Mutations in a minibinder against 2-amino-4-hydroxy-6-hydroxymethyldihydropteridine pyrophosphokinase

The target is 2-amino-4-hydroxy-6-hydroxymethyldihydropteridine pyrophosphokinase from Bacteroidota.

Target sequence: MDLDLKVAYLLLGSNLGERERYLEDALKSINQKVGRVFAISAIYETAAWGKIDQPSFLNLAIGIETHLTAFELLDNVLDIEASLGRIRHEKWGARLIDIDIIFYGDEIVNEGDKLIIPHPEMHRRKFVLEPLNEIAAEFKHPVLKKSVSEILTTLTDSLTVEKR

Starting binder: QSLEEFRRRLEREADEYDEYLHRLRRWRQGDPEADKLVNEAFKLMREWWRASQKSPEAGEETARKVEELMEKIRERFGQ

A model of the two together, with the target as the first chain:
């Protein structure tokens, strides 16, 4: 066992522009700069309850092996988001790619507004749990003491997702 | 110095609103009410930013409107 190597699970999302291309570019950047991608889910598209002005989100989950600390991982993820995705002509409004840290090993991090791991909303949304369950069903949430599959089974989120 | 301090504070405030609104859209994806309110908020923030570039005083009314809308959004969706 490599004591310096950590398994992390990330969620990638895009809802604007060439969504699949932005996901693919983010994957390449993660693999080059952050760590080896060892698992990739299918892409899931989030349904809408009614009309929305922007395209639906595409989401996918990945498993990575990394030597980065949790904060170094955050810094790299934010850098990748910035380099690939934010349009600044109007100053604010468009974001082309989101990269969320869901798990970092079995660590529990609570650094206020800067970093919370496991992600505090991960257990409430199908758009996270469906792709994550595909690649990490047996992974245990270090706070809830339940596997991803157990959390998904009891989830009451009414917003459905579709595997593409 | 005071003008530079104002501009730095303005940019930090705008970045905080931007991050919150994108997290809301991200984590409430598929919800048309969240989508509508986030779009309204970004439109109002751009008005606020443009007015504030003219002078701090020119931006005061839109700043108040942004704060009121953000408070409404936080009450509706939490946090």
């Amino acid at each position: 066992m490599d004591l310096d190597l950590k398994v992390a699970y990330l969620l990638l999302g895009s809802n604007l522009g060439e969504r699949e291309r932005y996901l693919e570019d983010a994957l390449k950047s993660i693999n080059q700069k952050v760590g080896r991608v060892f698992a990739i889910s299918a892409i899931y598209e989030t349904a809408a309850w009614g009309k929305i002005d922007q395209p639906s989100f595409l989401n996918l989950a990945i498993g990575i092996e990394t030597h980065l600390t949790a904060f170094e991982l955050l810094d790299n993820v934010l850098d990748i988001e910035a380099s690939l995705g934010r349009i600044r002509h109007e100053k604010w409004g468009a974001r082309l790619i989101d990269i969320d840290i869901i798990f970092y090993g079995d660590e529990i991090v609570n650094e206020g507004d800067k970093l919370i791991i496991p992600h505090p909303e991960m257990h409430r949304r199908k758009f996270v749990l469906e792709p994550l369950n595909e690649i990490a069903a047996e992974f245990k949430h270090p706070v809830l003491k339940k596997s991803v599959s157990e959390i998904l089974t009891t989830l009451t989120d009414s917003l459905t997702v579709e595997k593409r | 110095q005071s003008l530079e301090e104002f501009r730095r504070r303005l940019e930090r405030e705008a970045d905080e609103y931007d991050e919150y609104l994108h997290r809301l859209r991200r984590w409430r994806q598929g919800d048309p009410e969240a989508d509508k309110l986030v779009n309204e908020a970004f439109k109002l923030m751009r008005e606020w930013w443009r007015a504030s570039q003219k002078s701090p005083e020119a931006g005061e009314e839109t700043a108040r409107k942004v704060e009121e809308l953000m408070e409404k959004i936080r009450e509706r969706f939490g946090q």

Every structure and every effect on binding described here is computed, not measured.

1. The first round changes the binder's D to M at position 15 and R to E at position 26, both in helix 1. D15 hydrogen-bonds to target W92, while R26 lies against target F57 and D98, hydrogen-bonds to N59 and forms a salt bridge with D100. The resulting binder is predicted to grip far less firmly than the starting design, which remains the running best. No reliable placement emerges. A carboxylate facing two aspartates is a plausible cause, though the lost hydrogen bond may also matter.

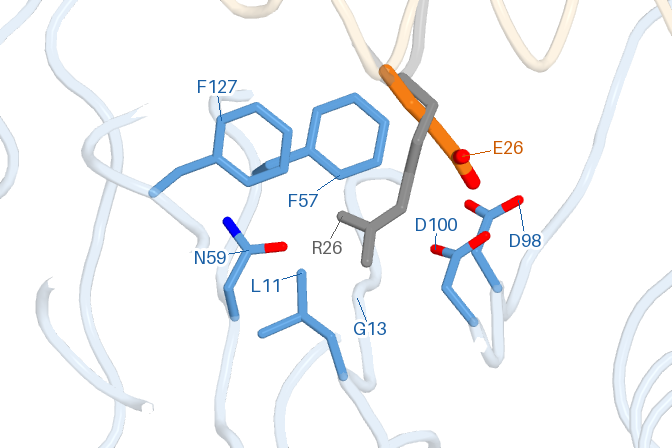
R to E at position 26, overlaid on the earlier pose near target F57, N59, D98 and D100, with the old side chain gray, the new one orange and target residues blue. Throughout, dashed lines are the polar contacts of just the one model drawn; some don't hold up in repeat predictions, and the text doesn't count them.

2. Next come D to I at position 18, R to E at 26, W to M at 27 and R to Y at 46. Besides R26's contacts, D18 rests on target W92, R46 grazes it, and W27 nestles among target D100, H119, E121, R125, F127 and V128. Predicted affinity falls steeply. The model cannot place this variant with confidence; the repeated charge reversal and the missing indole are both suspects.

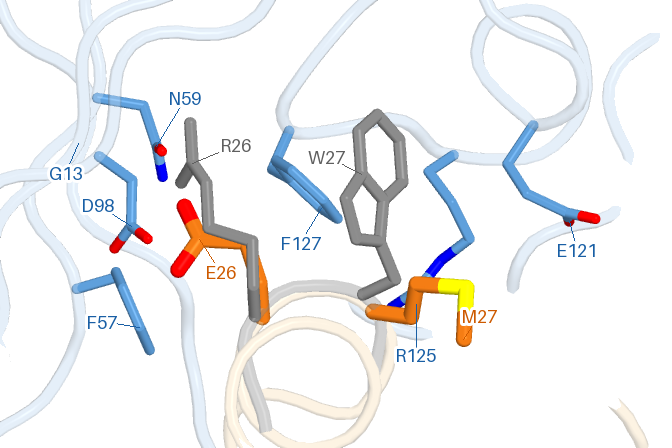
W to M at position 27 and R to E at 26, overlaid on the earlier pose near target F57, D98, R125 and F127.

3. D becomes R at position 18, and F becomes W at 42 in helix 2. Both old residues touch target W92, and F42 also meets G93. The modelled complex forms about as readily, so the running best stands. Binder W42 keeps the same partners, but R18 brings positive charge near target K91, and binder D15 loses its hydrogen bond. Gains and costs may cancel.

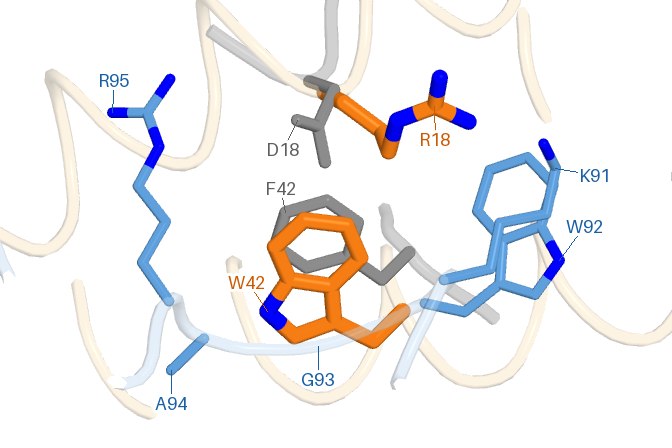
D to R at position 18 and F to W at 42, beside target K91, W92 and G93.

4. The mutations are R to E at position 25, G to D at 30, N to G at 39 and R to F at 46. R25 contacts target Q54 and F57, G30 forms a backbone hydrogen bond with target W49, N39 bonds to target D53, and R46 is marginal. Predicted binding is judged far worse than the running best's. No dependable complex is found. Added negative charge near an acidic site, or glycine weakening helix 2, could contribute.

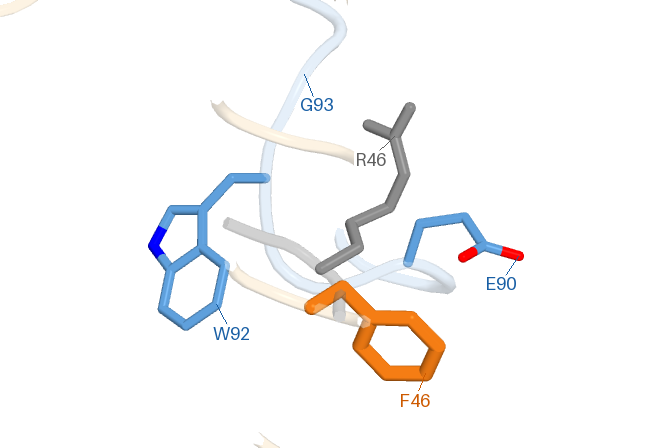
R to F at position 46, overlaid on the earlier pose near target E90, W92 and G93.

5. A changes to L at position 14, and W to F at 48. A14 sits against target W92, whereas W48 has no lasting contact. This yields a binder with a much weaker predicted grip. Its position on the target is uncertain, and the contacts do not explain so large a loss.

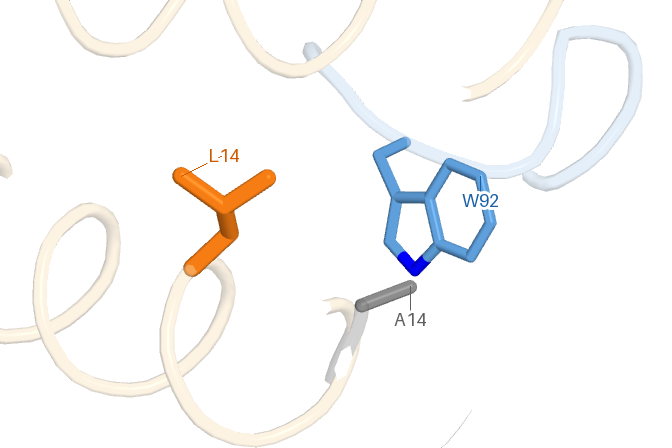
A to L at position 14, overlaid on the earlier pose beside target W92.

6. The binder's loop receives Q to A at position 29 and G to E at 30. Q29 hydrogen-bonds to target T46 and N59 and lies against F57 and F127; G30 bonds to the backbone of target W49. Computed affinity is sharply down. No trustworthy arrangement results. Alanine probably leaves a gap, and the turn may need glycine's backbone freedom.

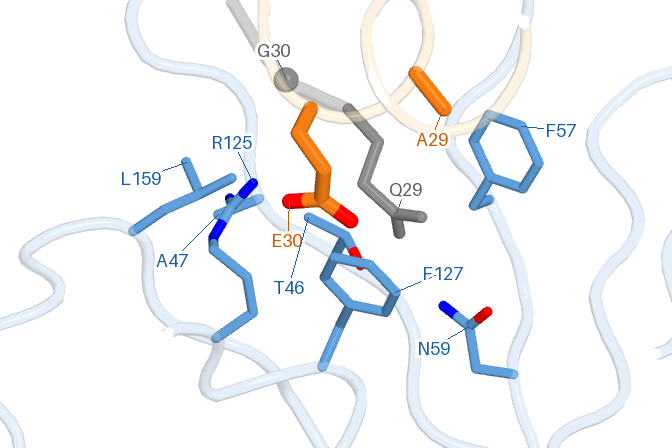
Q to A at position 29 and G to E at 30, overlaid on the earlier pose near target T46, F57, N59 and F127.

7. This round makes Q to M at position 29 and P to K at 32. Q29 bonds to target T46 and N59, and P32 leans on target W49. The complex is expected to form about as readily, and neither mutation is kept. Binder K32 retains the W49 contact. M29 gives up glutamine's side-chain bonds but covers target T46, F57, F127 and L159, and its backbone bonds to R125. Nonpolar contact may offset the lost polar bonds.

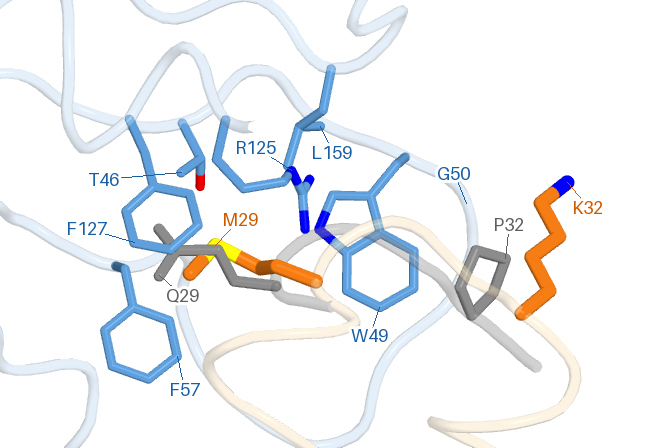
Q to M at position 29 and P to K at 32, near target T46, W49, F57, F127 and L159.

8. W changes to V at position 27, and M to I at 45. W27 fills the pocket around target H119 and F127, and M45 touches target W92. The variant's predicted binding is worse. Binder I45 still meets W92, but V27 retains only contact with target E121 and a backbone bond to R125. The largely vacated pocket is the likely cost.

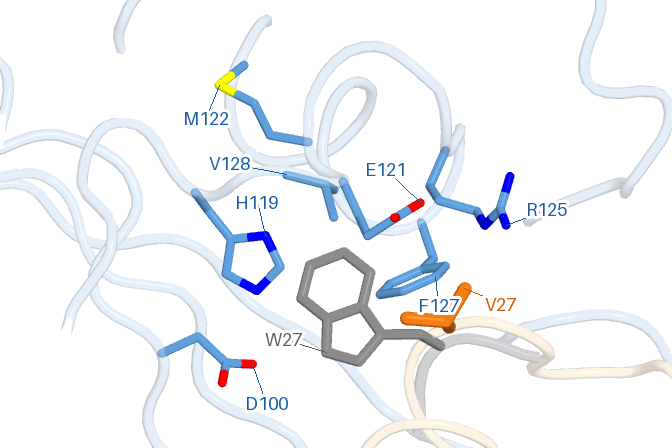
W to V at position 27, among target H119, E121, R125, F127 and V128.

9. A becomes F at position 14, and F becomes W at 42. Both old residues touch target W92. Together the mutations give a firmer predicted grip, and this becomes the running best. Both new rings contact W92, and binder W42 also covers target G93 and A94. Binder H22 gains hydrogen bonds to target R95 and D98, and binder R25 to target N15. Broader aromatic contact probably helps, although W42 brought no net gain alongside R18 and neither mutation is tested alone.

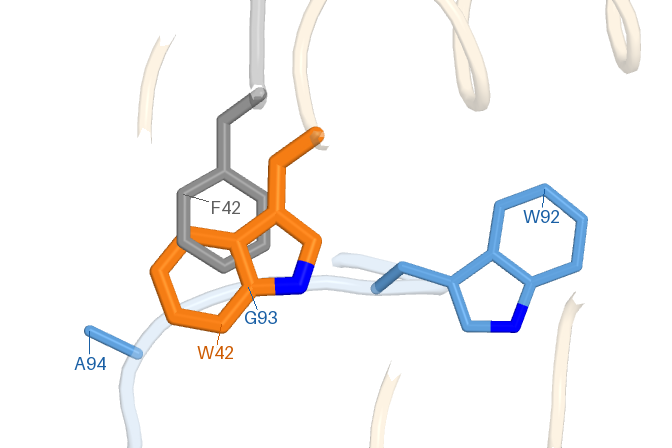
F to W at position 42, beside target W92, G93 and A94.

10. The mutations are F to Y at position 14 and R to H at 26. F14 rests on target W92, and R26 now pairs with both target D98 and D100. Predicted affinity drops below the running best's. Binder Y14 keeps its contact, while H26 hydrogen-bonds to target N59 and D100 without either salt bridge. Mostly neutral histidine probably suits this acidic patch less well than arginine.

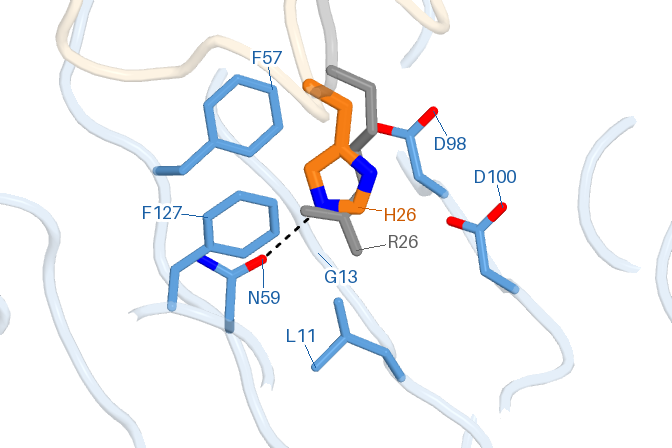
R to H at position 26, near target F57, N59, D98 and D100.

11. E changes to V at position 11, and R to K at 23. E11 forms a salt bridge with target K91, and R23 only brushes target D113. The modelled complex forms less readily. Binder K23 remains peripheral and V11 touches target W92, but binder W42 and M45 lose contact with that ring. Although binder D15 takes over the bridge to K91, the looser fit around W92 may outweigh it.

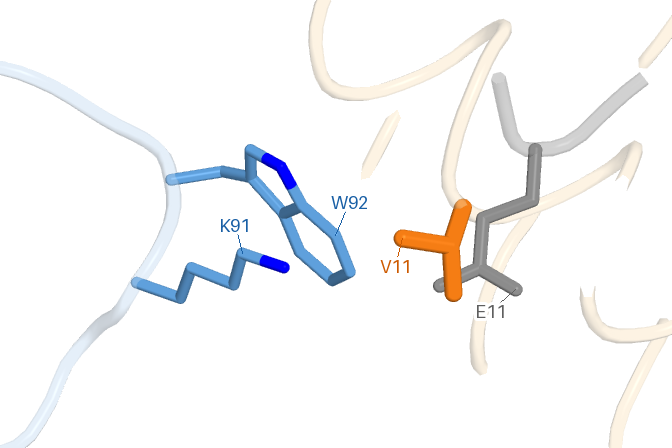
E to V at position 11, beside target K91 and W92.

12. F becomes L at position 14, and W becomes F at 27. F14 lies on target W92, and W27 occupies the pocket by target H119. Binding is predicted to be far worse. The model settles on no convincing complex. Leucine at 14 and smaller residues at 27 have each accompanied losses before, so either could be responsible.

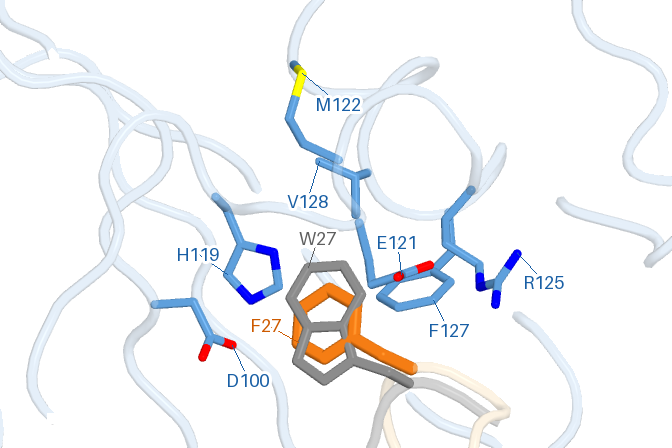
W to F at position 27, among target D100, H119, E121, R125 and F127.

13. This round makes E to R at position 19 and Q to K at 29. E19 pairs with target R95, and Q29 bonds to target T46 and N59. The resulting binder is expected to hold much less firmly. It shifts on the target: binder R19 pairs with target E81, K29 moves to target W49 and L159, and binder E11 and D15 lose their bonds to target K91 and W92. Either new positive charge could disfavor the original fit.

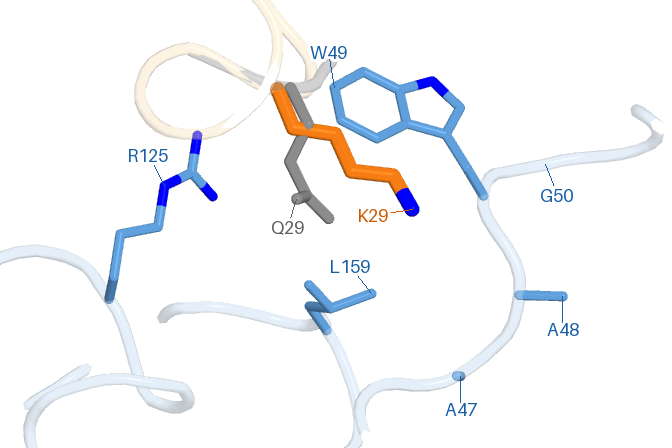
Q to K at position 29, with the old binder overlaid on the new pose near target W49, R125 and L159.

14. H changes to N at position 22, and K to E at 72 in helix 3. H22 hydrogen-bonds to target R95 and D98, while K72 makes no stable contact. Computed affinity rises, and both mutations pass into the running best. Binder N22 bonds to the backbone of target G93 and R95, and E72 stays clear of the target. A compact amide seems well suited to that exposed backbone, though a distant effect of E72 is possible.

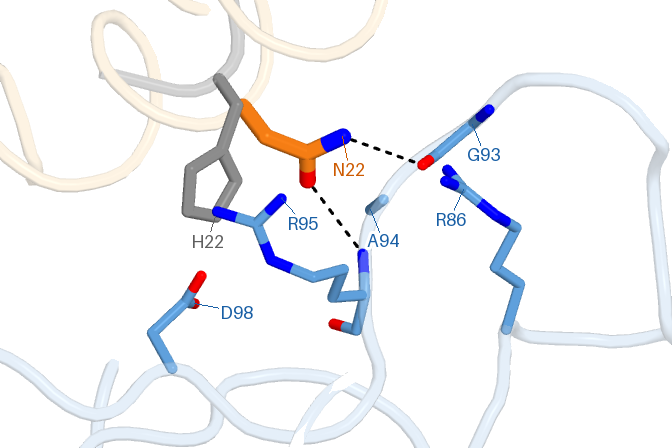
H to N at position 22, near target G93, A94, R95 and D98.

15. The mutations are R to Q at position 25, Q to R at 29, D to E at 35 and N to I at 39. R25 bonds to target N15 and pairs with D98, Q29 bonds to target T46 and N59, and D35 and N39 lie by target Q54. The complex is predicted to form far less readily. Binder Q25 only skims target A94, R29 bonds instead to the backbone of target P55, E35 meets target W49, and I39 is disengaged. Dismantling the polar network around target F57 is the likely cause.

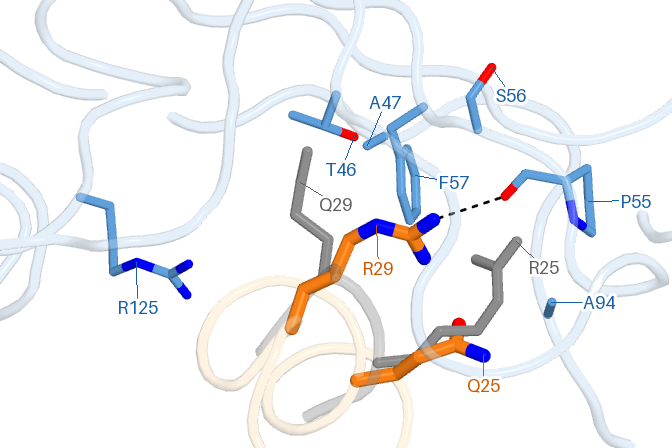
Q to R at position 29 and R to Q at 25, near target T46, P55, F57 and A94.

16. E becomes R at position 13, D becomes S at 35, K becomes R at 36 and R becomes N at 46. E13 and K36 lack persistent contacts, D35 touches target Q54, and R46 pairs with target E90 and bonds to the W92 backbone. Predicted binding is judged better, making this the running best. Binder N46 bonds to the backbone of both target K91 and W92, while binder R50 takes over the E90 salt bridge. R13 makes no lasting contact, and S35 and R36 only graze target D53. The new backbone bond may help, as may removing an acid near D53.

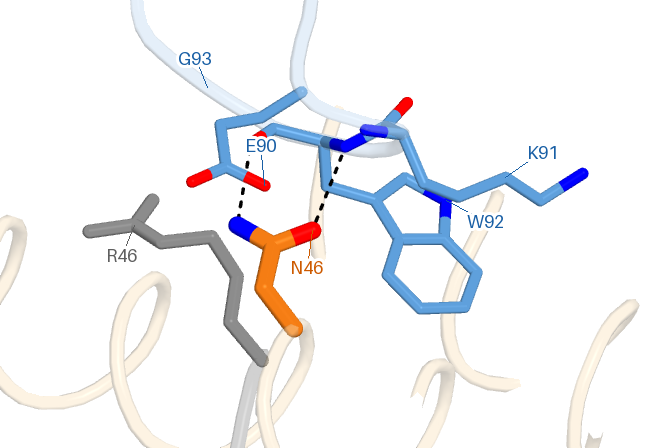
R to N at position 46, beside target E90, K91 and W92.

17. D changes to V at position 15, and W to V at 42. D15 hydrogen-bonds to target W92, and W42 spans target W92, G93 and A94. This yields a binder with a far weaker predicted grip than the running best. Binder V15 hardly reaches W92, V42 touches only G93, and binder E19, N22 and R25 each lose a polar bond. Short, branched side chains probably cannot hold this target loop.

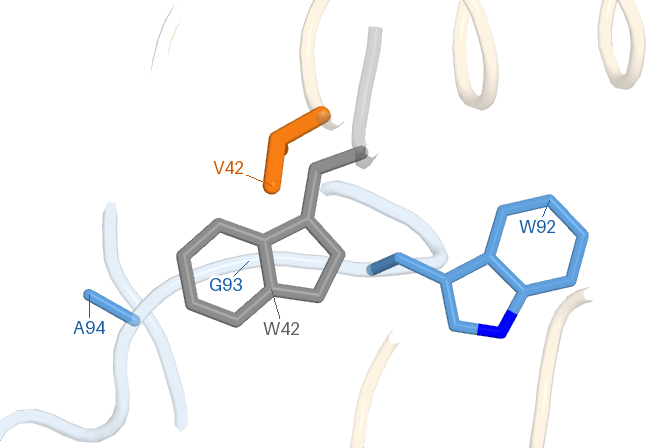
W to V at position 42, beside target W92, G93 and A94.

The overall best is the design from round 16, which combines the mutations of rounds 9, 14 and 16. It is confidently modelled and predicted to bind far better than the start.

Final binder: QSLEEFRRRLERRFDEYDEYLNRLRRWRQGDPEASRLVNEAWKLMNEWWRASQKSPEAGEETARKVEELMEEIRERFGQ

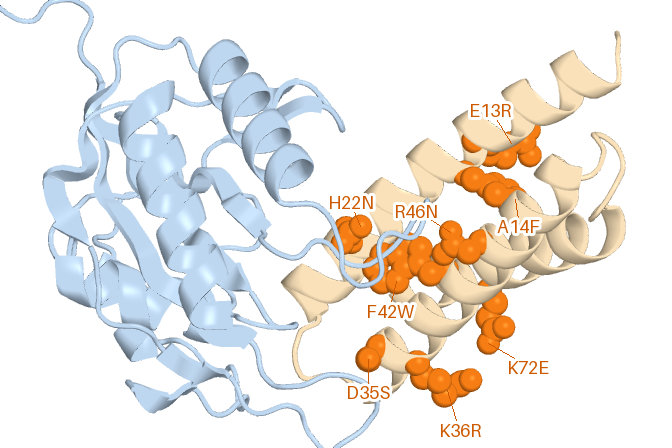
The final complex, with the target pale blue, the binder pale orange and side chains that differ from the start as orange spheres.

The predictions favor a binder that surrounds target W92 with large hydrophobic side chains, notably F14 and W42, supported by M45, W48 and W49, with D15 supplying a hydrogen bond. Asparagines at binder positions 22 and 46 suit that loop's backbone, and glutamates at 11 and 19 complement target K91 and R95. Elsewhere, the models favor arginines at 25 and 26 facing target D98 and D100, and tryptophan at 27 filling the pocket by target H119 and F127. Position 29 accommodates a long, uncharged residue, glutamine or methionine, followed by glycine.

The predictions disfavor acids at binder positions 25, 26 and 30, positive charge at 19 or 29, leucine at 14, hydrophobic residues at 11 or 15, smaller residues at 27 and valine at 42. Because every round combines mutations, each of these preferences remains an inference.